Researcher: The target is haloacid dehalogenase from Oceanospirillum.

Target sequence: MSIKAVVFDLDDTLWDVSPVIIRAEKAHYQWLNQHAPKLTARFTERELRGYRMSLAHRHPELTHFVTRSRMRAMDECLRLSGYEAEEAAELTEQAFAVFWRFRNRVEPFPYAFEALEGLKRNYIIGALSNGNADVFQTPLAEWFDFAFSAEGLSVAKPDAGAFQAVLDHLKCTPQEILFVGDNPEHDIEGAYRMGMRTLWVQVKSSEKAPAFYDARINCLSQLHQAVTQLDR

Starting binder sequence: MPKEGKMSREELRKEFREQFKEFLEDMKKFFKLETEEEVEEMKANGNDDKIEEYKKEQEKEYEEFEKRMKKNEKKYIEDFIELYERLQ

Predicted structure:
């Protein structure tokens, strides 16, 4: 069976997400301090993160709606800080735009461009992410043919429905898809249960390997060769 | 979607008082979790001697936060009632 598509997880597979989120949260809170000082007088950055966690706990229906949950929490915190409804809504949108710009300002892991360039000649390239990065607004945009997110699908990896959306889009069998990701449970074991081929990326340390994977790499320079070997 | 919110304002106040209590419990757990994560980082970096002072500072920060929120409890509840009513 030949591979027709290579589908990627994003955060911690193609870039290190931690510094991206740290910079985005810092820019976001700095902007709020300048434009919504009543809010930052009442909530520290940590308290805003806690509010988002509490909101998710109180509203489990928002579990996969990372952006919607973030924006609802911000609107509520602004109202609690004395902003009227219309201004709170406007500040919410403006603050999110700042976070969003930095959220997509990723620094791809070494060799990411070369690896994707090598694959693009022979494979459809897609993304399936549980996070809210938009790959089309990152430096990697030109290599991707499609992208799905948990929020857009209303379902997250490792749920079969997330992977099924990829199958429905591509109109191919699971064995024709190589899923590439770093998370042992969400990416590798999830894709394996669907019958997809799996390539585990261990660029960052992990305490536990997945129970099964078809290939493993620890640098994206190894990706093209590993895909070629699986496609034999 | 609900066709209408038929809860009286008094019923809404009761509901949102319970949600406010849950919110404060969640925030207490969140502060504790973040404190524990930082303590593990401090151990990893050889800062064990600063851990107890750091914990006390975080407890004080939570207590000040809780006091501010409780002082504004009535406003918090009324703001959420207004939001709920607009969504009807």
């Amino acid at each position: 069976m030949s591979i027709k598509a290579v589908v990627f997880d994003l955060d911690d597979t193609l870039w290190d997400v931690s510094p991206v989120i740290i910079r985005a949260e810092k820019a976001h809170y700095q902007w709020l301090n300048q434009h919504a000082p009543k809010l930052t007088a009442r909530f520290t950055e940590r308290e805003l993160r806690g509010y988002r966690m509490s909101l998710a706990h109180r509203h489990p229906e928002l579990t996969h709606f990372v952006t919607r949950s973030r924006m609802r929490a911000m609107d509520e915190c602004l109202r609690l800080s004395g902003y009227e409804a219309e201004e709170a809504a406007e500040l919410t949108e403006q603050a999110f735009a700042v976070f969003w710009r930095f959220r997509n300002r990723v620094e791809p892991f070494p060799y990411a461009f070369e690896a994707l360039e090598g694959l693009k000649r022979n494979y459809i390239i897609g993304a399936l992410s549980n996070g809210n990065a938009d790959v089309f607004q990152t430096p990697l945009a030109e290599w991707f043919d499609f992208a799905f997110s948990a929020e857009g699908l209303s379902v997250a990896k490792p749920d079969a429905g997330a992977f099924q959306a990829v199958l429905d889009h591509l109109k191919c069998t699971p064995q024709e898809i190589l899923f590439v990701g770093d998370n042992p449970e969400h990416d590798i074991e999830g894709a394996y249960r669907m019958g997809m081929r799996t390539l585990w990326v261990q660029v960052k340390s992990s305490e536990k390997a997945p129970a099964f994977y078809d290939a493993r790499i620890n640098c994206l320079s190894q990706l093209h060769q590993a895909v070629t070997q699986l496609d034999r | 979607m609900p066709k209408e919110g038929k809860m009286s304002r008094e019923e809404l106040r009761k509901e949102f008082r319970e949600q406010f209590k849950e919110f404060l419990e969640d925030m207490k757990k969140f502060f504790k979790l973040e404190t524990e994560e930082e303590v593990e980082e401090m151990k990893a970096n050889g800062n064990d001697d600063k851990i107890e002072e750091y914990k006390k500072e975080q407890e004080k920060e939570y207590e000040e936060f809780e006091k501010r929120m409780k002082k504004n409890e009535k406003k918090y509840i009324e703001d959420f009632i207004e939001l709920y009513e607009r969504l009807q």

Modeller: All structures and changes in binding here come from prediction, not measurement.

Researcher: Would Met69Ile in the binder help or hurt the interaction?

Modeller: Neither, really, by prediction. Met69, in the binder's second helix, rests against target Phe43, while the shorter isoleucine finds no lasting partner. That contact seems dispensable, and the starting design stays the reference.

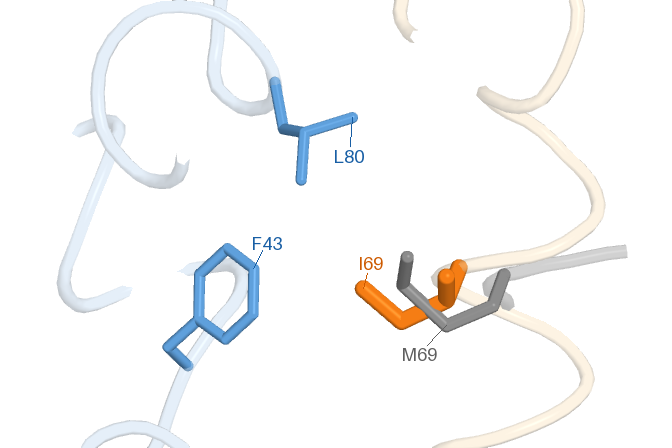
Binder Met69Ile with target Phe43 and Leu80; in close-ups the old side chain is gray, the new one orange and target residues blue. Each close-up shows one of several predicted models, with close polar atoms joined by dashes; some don't hold up in repeat predictions, and the text doesn't count them.

Researcher: How does a mutant with Phe23Tyr, Asp26Thr and Phe80Ser compare?

Modeller: It is predicted to bind more weakly than the reference. On the binder's first helix, Phe23 lies against target Tyr51 and Ser54, and Asp26 hydrogen-bonds to target Ser54 and His57. On the second, Phe80 meets target Glu76 and Leu80. The mutant cannot be placed reliably, and no one substitution can be blamed.

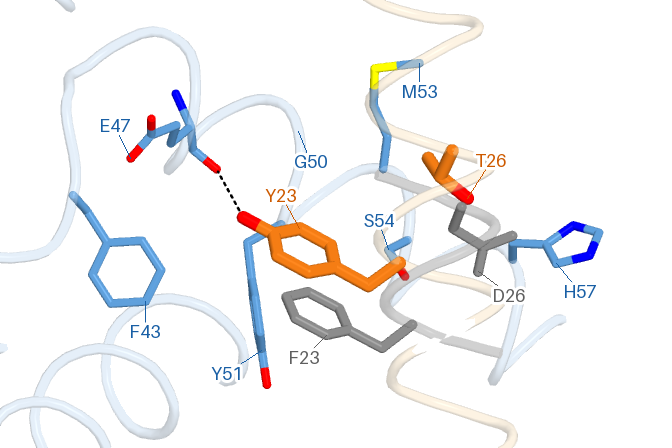
Binder Asp26Thr and Phe23Tyr with target residues including Tyr51, Ser54 and His57.

Researcher: Do Gln19Met, Phe23Tyr and Gln58Glu together reduce affinity?

Modeller: Yes, predicted affinity falls sharply, with no dependable bound arrangement. In the reference, binder Gln19 only grazes target Arg58, while binder Gln58, in the second helix, hydrogen-bonds to target Arg46. Glutamate might seem a natural partner for arginine, but its effect cannot be separated from the other changes.

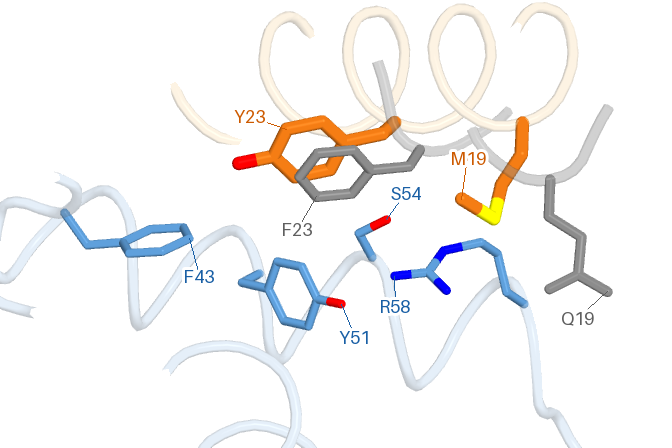
Binder Phe23Tyr and Gln19Met with target Phe43, Tyr51, Ser54 and Arg58.

Researcher: What does Glu34Tyr do to binding?

Modeller: It severely impairs predicted binding. Glu34, in the binder's first helix, forms salt bridges with target Arg46 and Arg49. The mutant's position is uncertain, but a bulky, neutral ring cannot supply that charge pairing, which probably explains the loss.

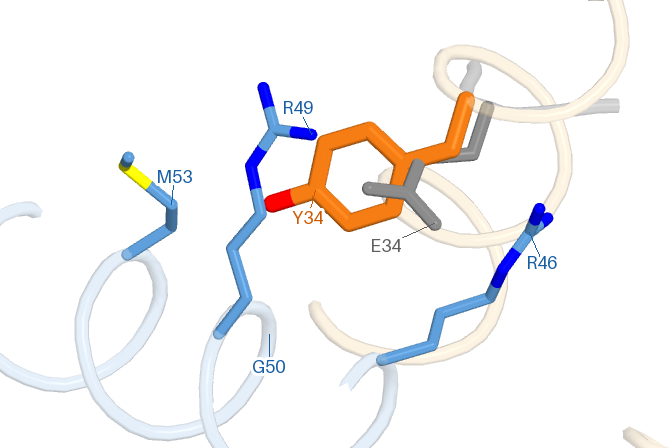
Binder Glu34Tyr with target Arg46, Arg49, Gly50 and Met53.

Researcher: Sort the combination of Phe23Trp, Arg68Ile and Tyr76Glu: stronger binder, weaker binder or no change?

Modeller: A much weaker binder in the prediction, with no trustworthy placement. In the reference's second helix, Arg68 pairs with target Glu47 and hydrogen-bonds to the backbone of target Arg42, and Tyr76 leans on target Leu80. Isoleucine cannot make those polar bonds, glutamate suits a leucine poorly, and tryptophan needs more room. Any of these could be responsible.

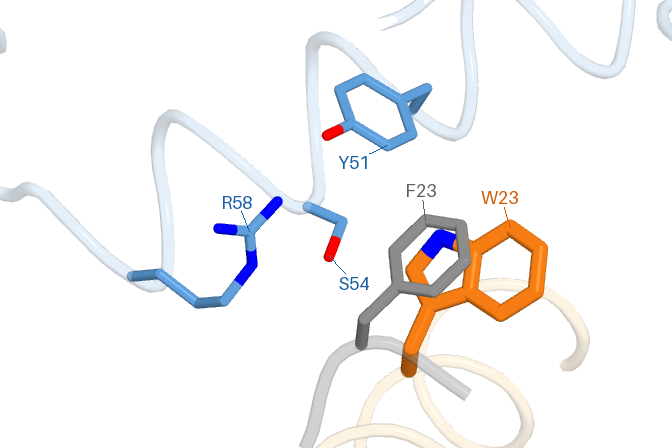
Binder Phe23Trp with target Tyr51, Ser54 and Arg58.

Researcher: Would Asp26Ala help or hurt?

Modeller: Hurt, according to the model. Alanine still touches target Ser54 but loses the hydrogen bonds to it and to target His57, a likely cause. Elsewhere, binder Asp79 gains a salt bridge to target Arg42, while binder Glu22, Met69 and Tyr76 lose their contacts with target Arg58, Phe43 and Leu80, respectively.

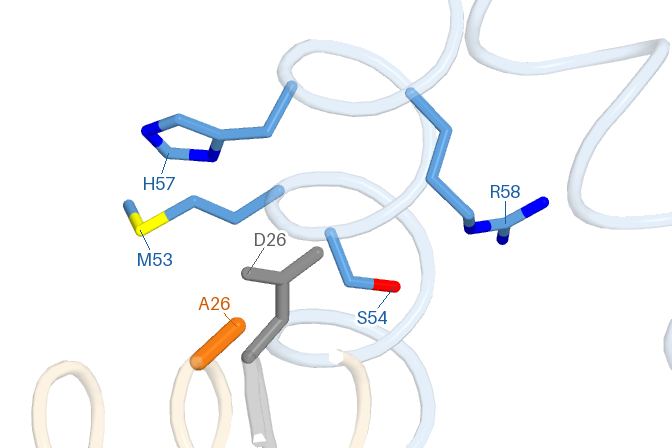
Binder Asp26Ala with target Met53, Ser54, His57 and Arg58.

Researcher: How does Asp26Thr alone compare with the reference?

Modeller: It is expected to bind far more weakly, and its placement is unreliable. Threonine can hydrogen-bond, but it is uncharged and branches close to the backbone, so it may not reach target Ser54 and His57 as aspartate does. The contacts do not explain why the earlier mutant containing it suffered less.

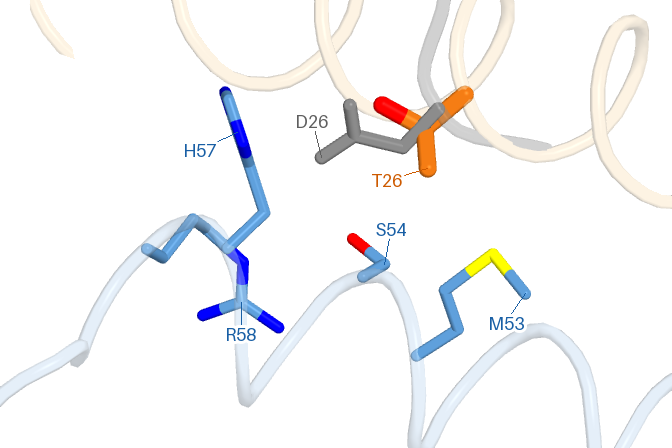
Binder Asp26Thr with target Met53, Ser54, His57 and Arg58.

Researcher: Does Phe23Tyr by itself reduce affinity?

Modeller: No, it greatly raises predicted affinity, and this mutant becomes the reference. The ring still sits against target Tyr51 and Ser54. Its added hydroxyl may suit these partly polar neighbours, though no new hydrogen bond appears there. Binder Asp79 gains the bridge to target Arg42, and binder Met69 and Tyr76 leave target Phe43 and Leu80. Those shifts also accompanied Asp26Ala, so they hardly explain the gain. The earlier combinations evidently masked a favorable substitution.

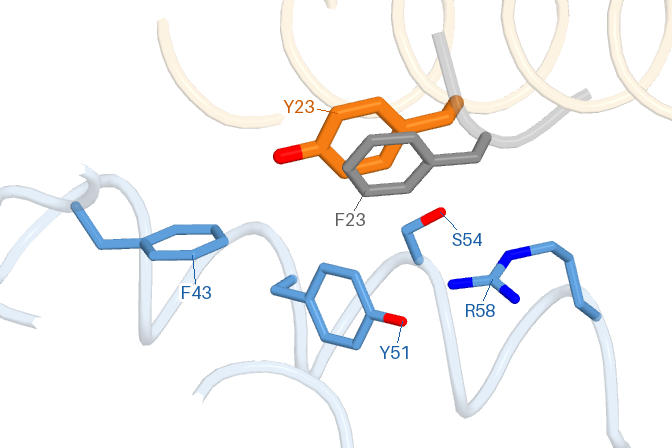
Binder Phe23Tyr with target Phe43, Tyr51, Ser54 and Arg58.

Researcher: What does Gln19Met do on this new reference?

Modeller: It badly impairs predicted binding, leaving no credible bound arrangement. Gln19, in the binder's first helix, has no persistent target contact in the reference, so lost contacts offer no explanation. It may, however, have contributed to the earlier drop with Phe23Tyr and Gln58Glu.

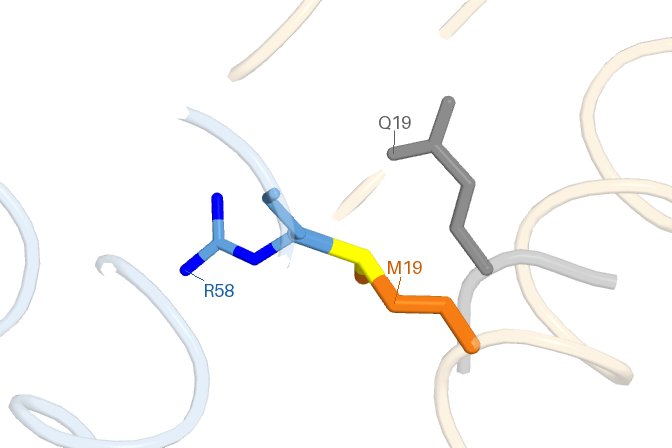
Binder Gln19Met with target Arg58.

Researcher: Is Phe30Leu a stronger binder, a weaker one or unchanged?

Modeller: Much weaker, as modelled. Phe30, in the binder's first helix, spreads over target Arg46, Arg49, Gly50 and Met53. Glycine's lack of a side chain leaves room for a broad, flat ring. The mutant cannot be positioned with confidence, but leucine, though hydrophobic, probably covers this patch poorly.

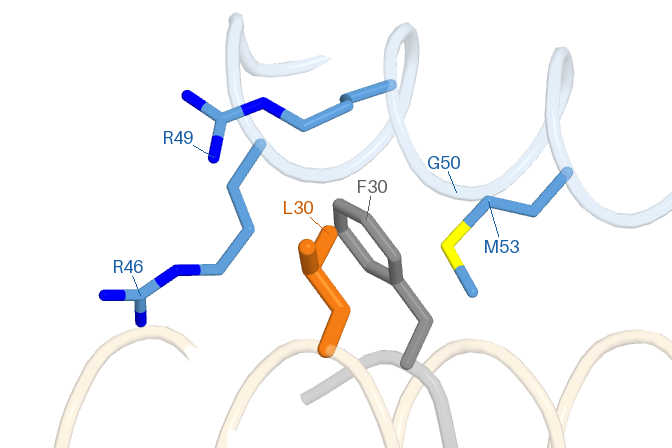
Binder Phe30Leu with target Arg46, Arg49, Gly50 and Met53.

Researcher: Would Leu33Arg, Glu34Arg and Phe80Leu together help or hurt?

Modeller: They are predicted to hurt greatly, and the binder's placement becomes uncertain. In the reference, Leu33 has no regular target partner, Glu34 pairs with target Arg46 and Arg49, and Phe80 now touches target Tyr51 and Leu80. Putting positive charge beside those arginines plausibly causes repulsion, though this mutant does not isolate that effect.

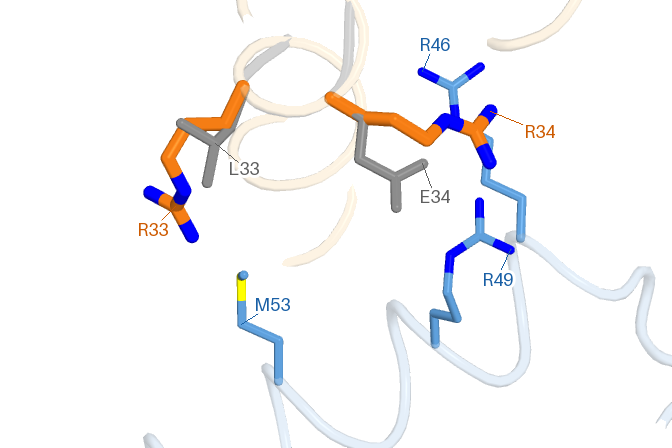
Binder Glu34Arg and Leu33Arg, overlaid on the earlier design's pose, with target Arg46, Arg49 and Met53.

Researcher: How does Gln58Ser compare?

Modeller: It is predicted to bind more tightly and becomes the reference, keeping Phe23Tyr. Serine retains the hydrogen bond that glutamine made to target Arg46. A shorter side chain may give up less freedom in forming that bond, but the contacts themselves show no difference.

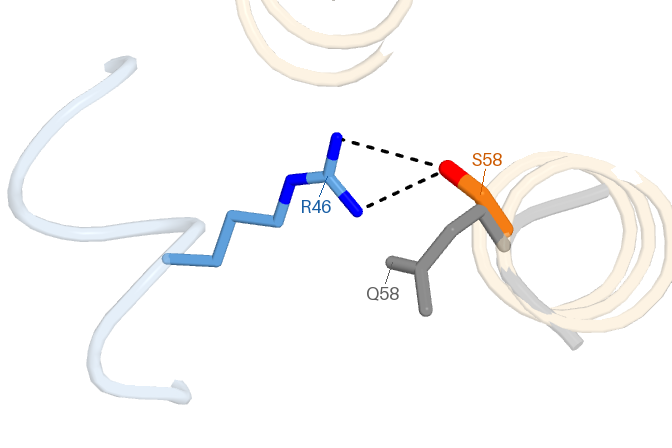
Binder Gln58Ser with target Arg46.

Researcher: Does Phe30Asp reduce affinity?

Modeller: Yes, computed affinity drops steeply, and no convincing complex emerges. Aspartate could in principle pair with target Arg46 or Arg49, but it gives up the ring covering them and target Gly50 and Met53. Coverage seems to matter more here than charge.

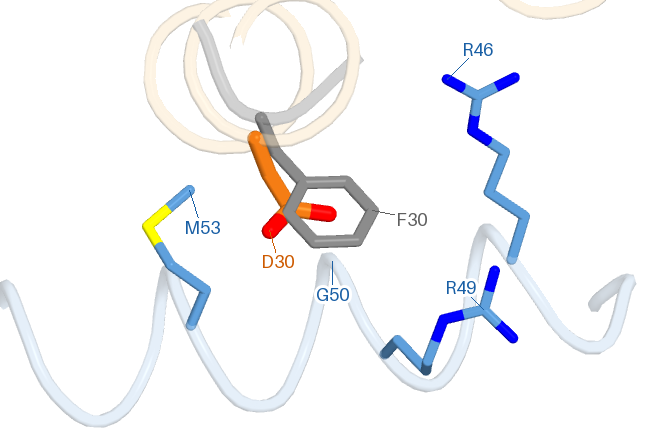
Binder Phe30Asp, overlaid on the earlier design's pose, with target Arg46, Arg49, Gly50 and Met53.

Researcher: What does Phe30Ile do?

Modeller: It strongly impairs predicted binding. Isoleucine keeps contact with target Gly50 and Met53 but loses Arg46 and Arg49. Binder Glu22 picks up target Arg58, while binder Leu83 parts from target Leu80. Together with the leucine and aspartate results, this suggests that the site needs a ring wide enough to reach the arginines.

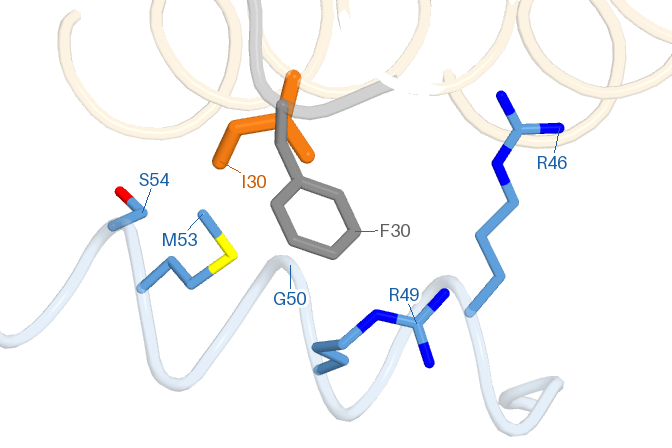
Binder Phe30Ile with target Arg46, Arg49, Gly50, Met53 and Ser54.

Researcher: Where do Phe31Trp, Glu34Asp and Leu87Met together fall: stronger, weaker or no change?

Modeller: Stronger, by prediction, and all three join the reference. In the binder's first helix, Trp31 lies against target Arg46 and Glu47, whereas Phe31 met only Arg46, with a backbone hydrogen bond that is now gone. Asp34 keeps the salt bridges to target Arg46 and Arg49, though with less packing against Arg46. Near the binder's end, Leu87 brushed target Arg79, and Met87 also skims target Arg72 and Glu76. Binder Tyr54 gains a hydrogen bond to target Arg46 as binder Thr35 loses one. A larger ring with the charge preserved may help, but no single substitution can take the credit.

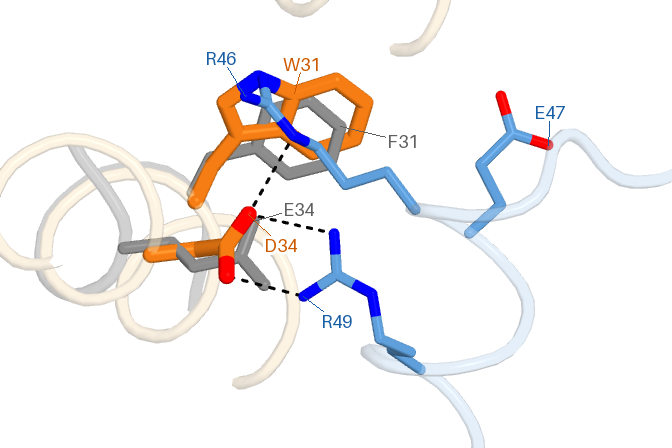
Binder Glu34Asp and Phe31Trp with target Arg46, Glu47 and Arg49.

Researcher: Would Phe80Met help or hurt?

Modeller: Neither appreciably, in the prediction, so the reference stands. Methionine keeps contact with target Leu80 but loses target Tyr51. Binder Gln19 gains contact with target Arg58 and binder Thr35 bonds to target Arg46 again, while binder Tyr76 leaves target Arg42. A flexible hydrophobic side chain seems sufficient here.

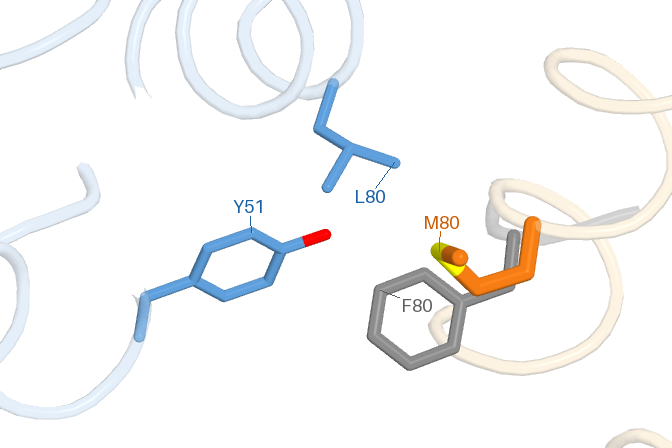
Binder Phe80Met with target Tyr51 and Leu80.

Researcher: Which design comes out best overall?

Modeller: The one carrying Phe23Tyr, Gln58Ser, Phe31Trp, Glu34Asp and Leu87Met. It is predicted to bind far better than the start, with a confidently modelled interface.

Final binder sequence: MPKEGKMSREELRKEFREQFKEYLEDMKKFWKLDTEEEVEEMKANGNDDKIEEYKKESEKEYEEFEKRMKKNEKKYIEDFIELYERMQ

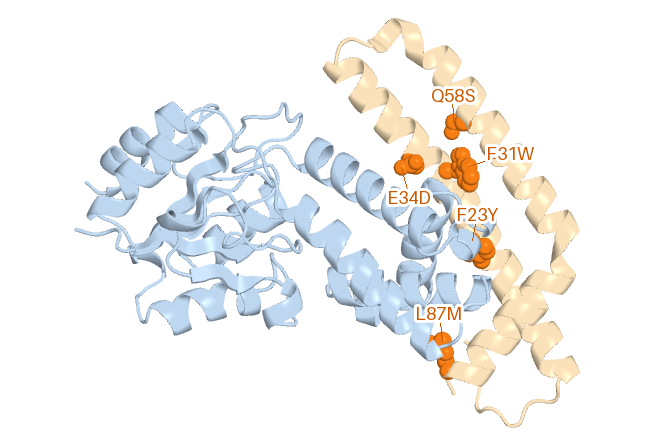
The final complex, with the target pale blue, the binder pale orange and side chains that differ from the start as orange spheres.

Researcher: What does this target want from a binder?

Modeller: The predictions favor aromatic rings and acidic side chains along the binder's first helix, facing the target helix that runs from Arg46 to His57. That means Tyr23 against target Tyr51 and Ser54, Asp26 bonding to target Ser54 and His57, and Phe30 spanning target Arg46, Arg49, Gly50 and Met53. They also favor an acid at binder position 34 for target Arg46 and Arg49. Trp31 fits alongside, though its benefit, like that of Asp34 and Met87, appears only in combination.

From the binder's second helix, they favor a small polar Ser58, which joins Tyr54 and Glu61 around target Arg46. Binder Arg68 and Asp79 pair with target Glu47 and Arg42, though neither is tested alone. Binder position 69 tolerates isoleucine, and position 80 methionine.

The predictions argue against smaller, non-aromatic side chains at binder position 30, alanine or threonine at 26, giving up the negative charge at 34, and methionine at 19.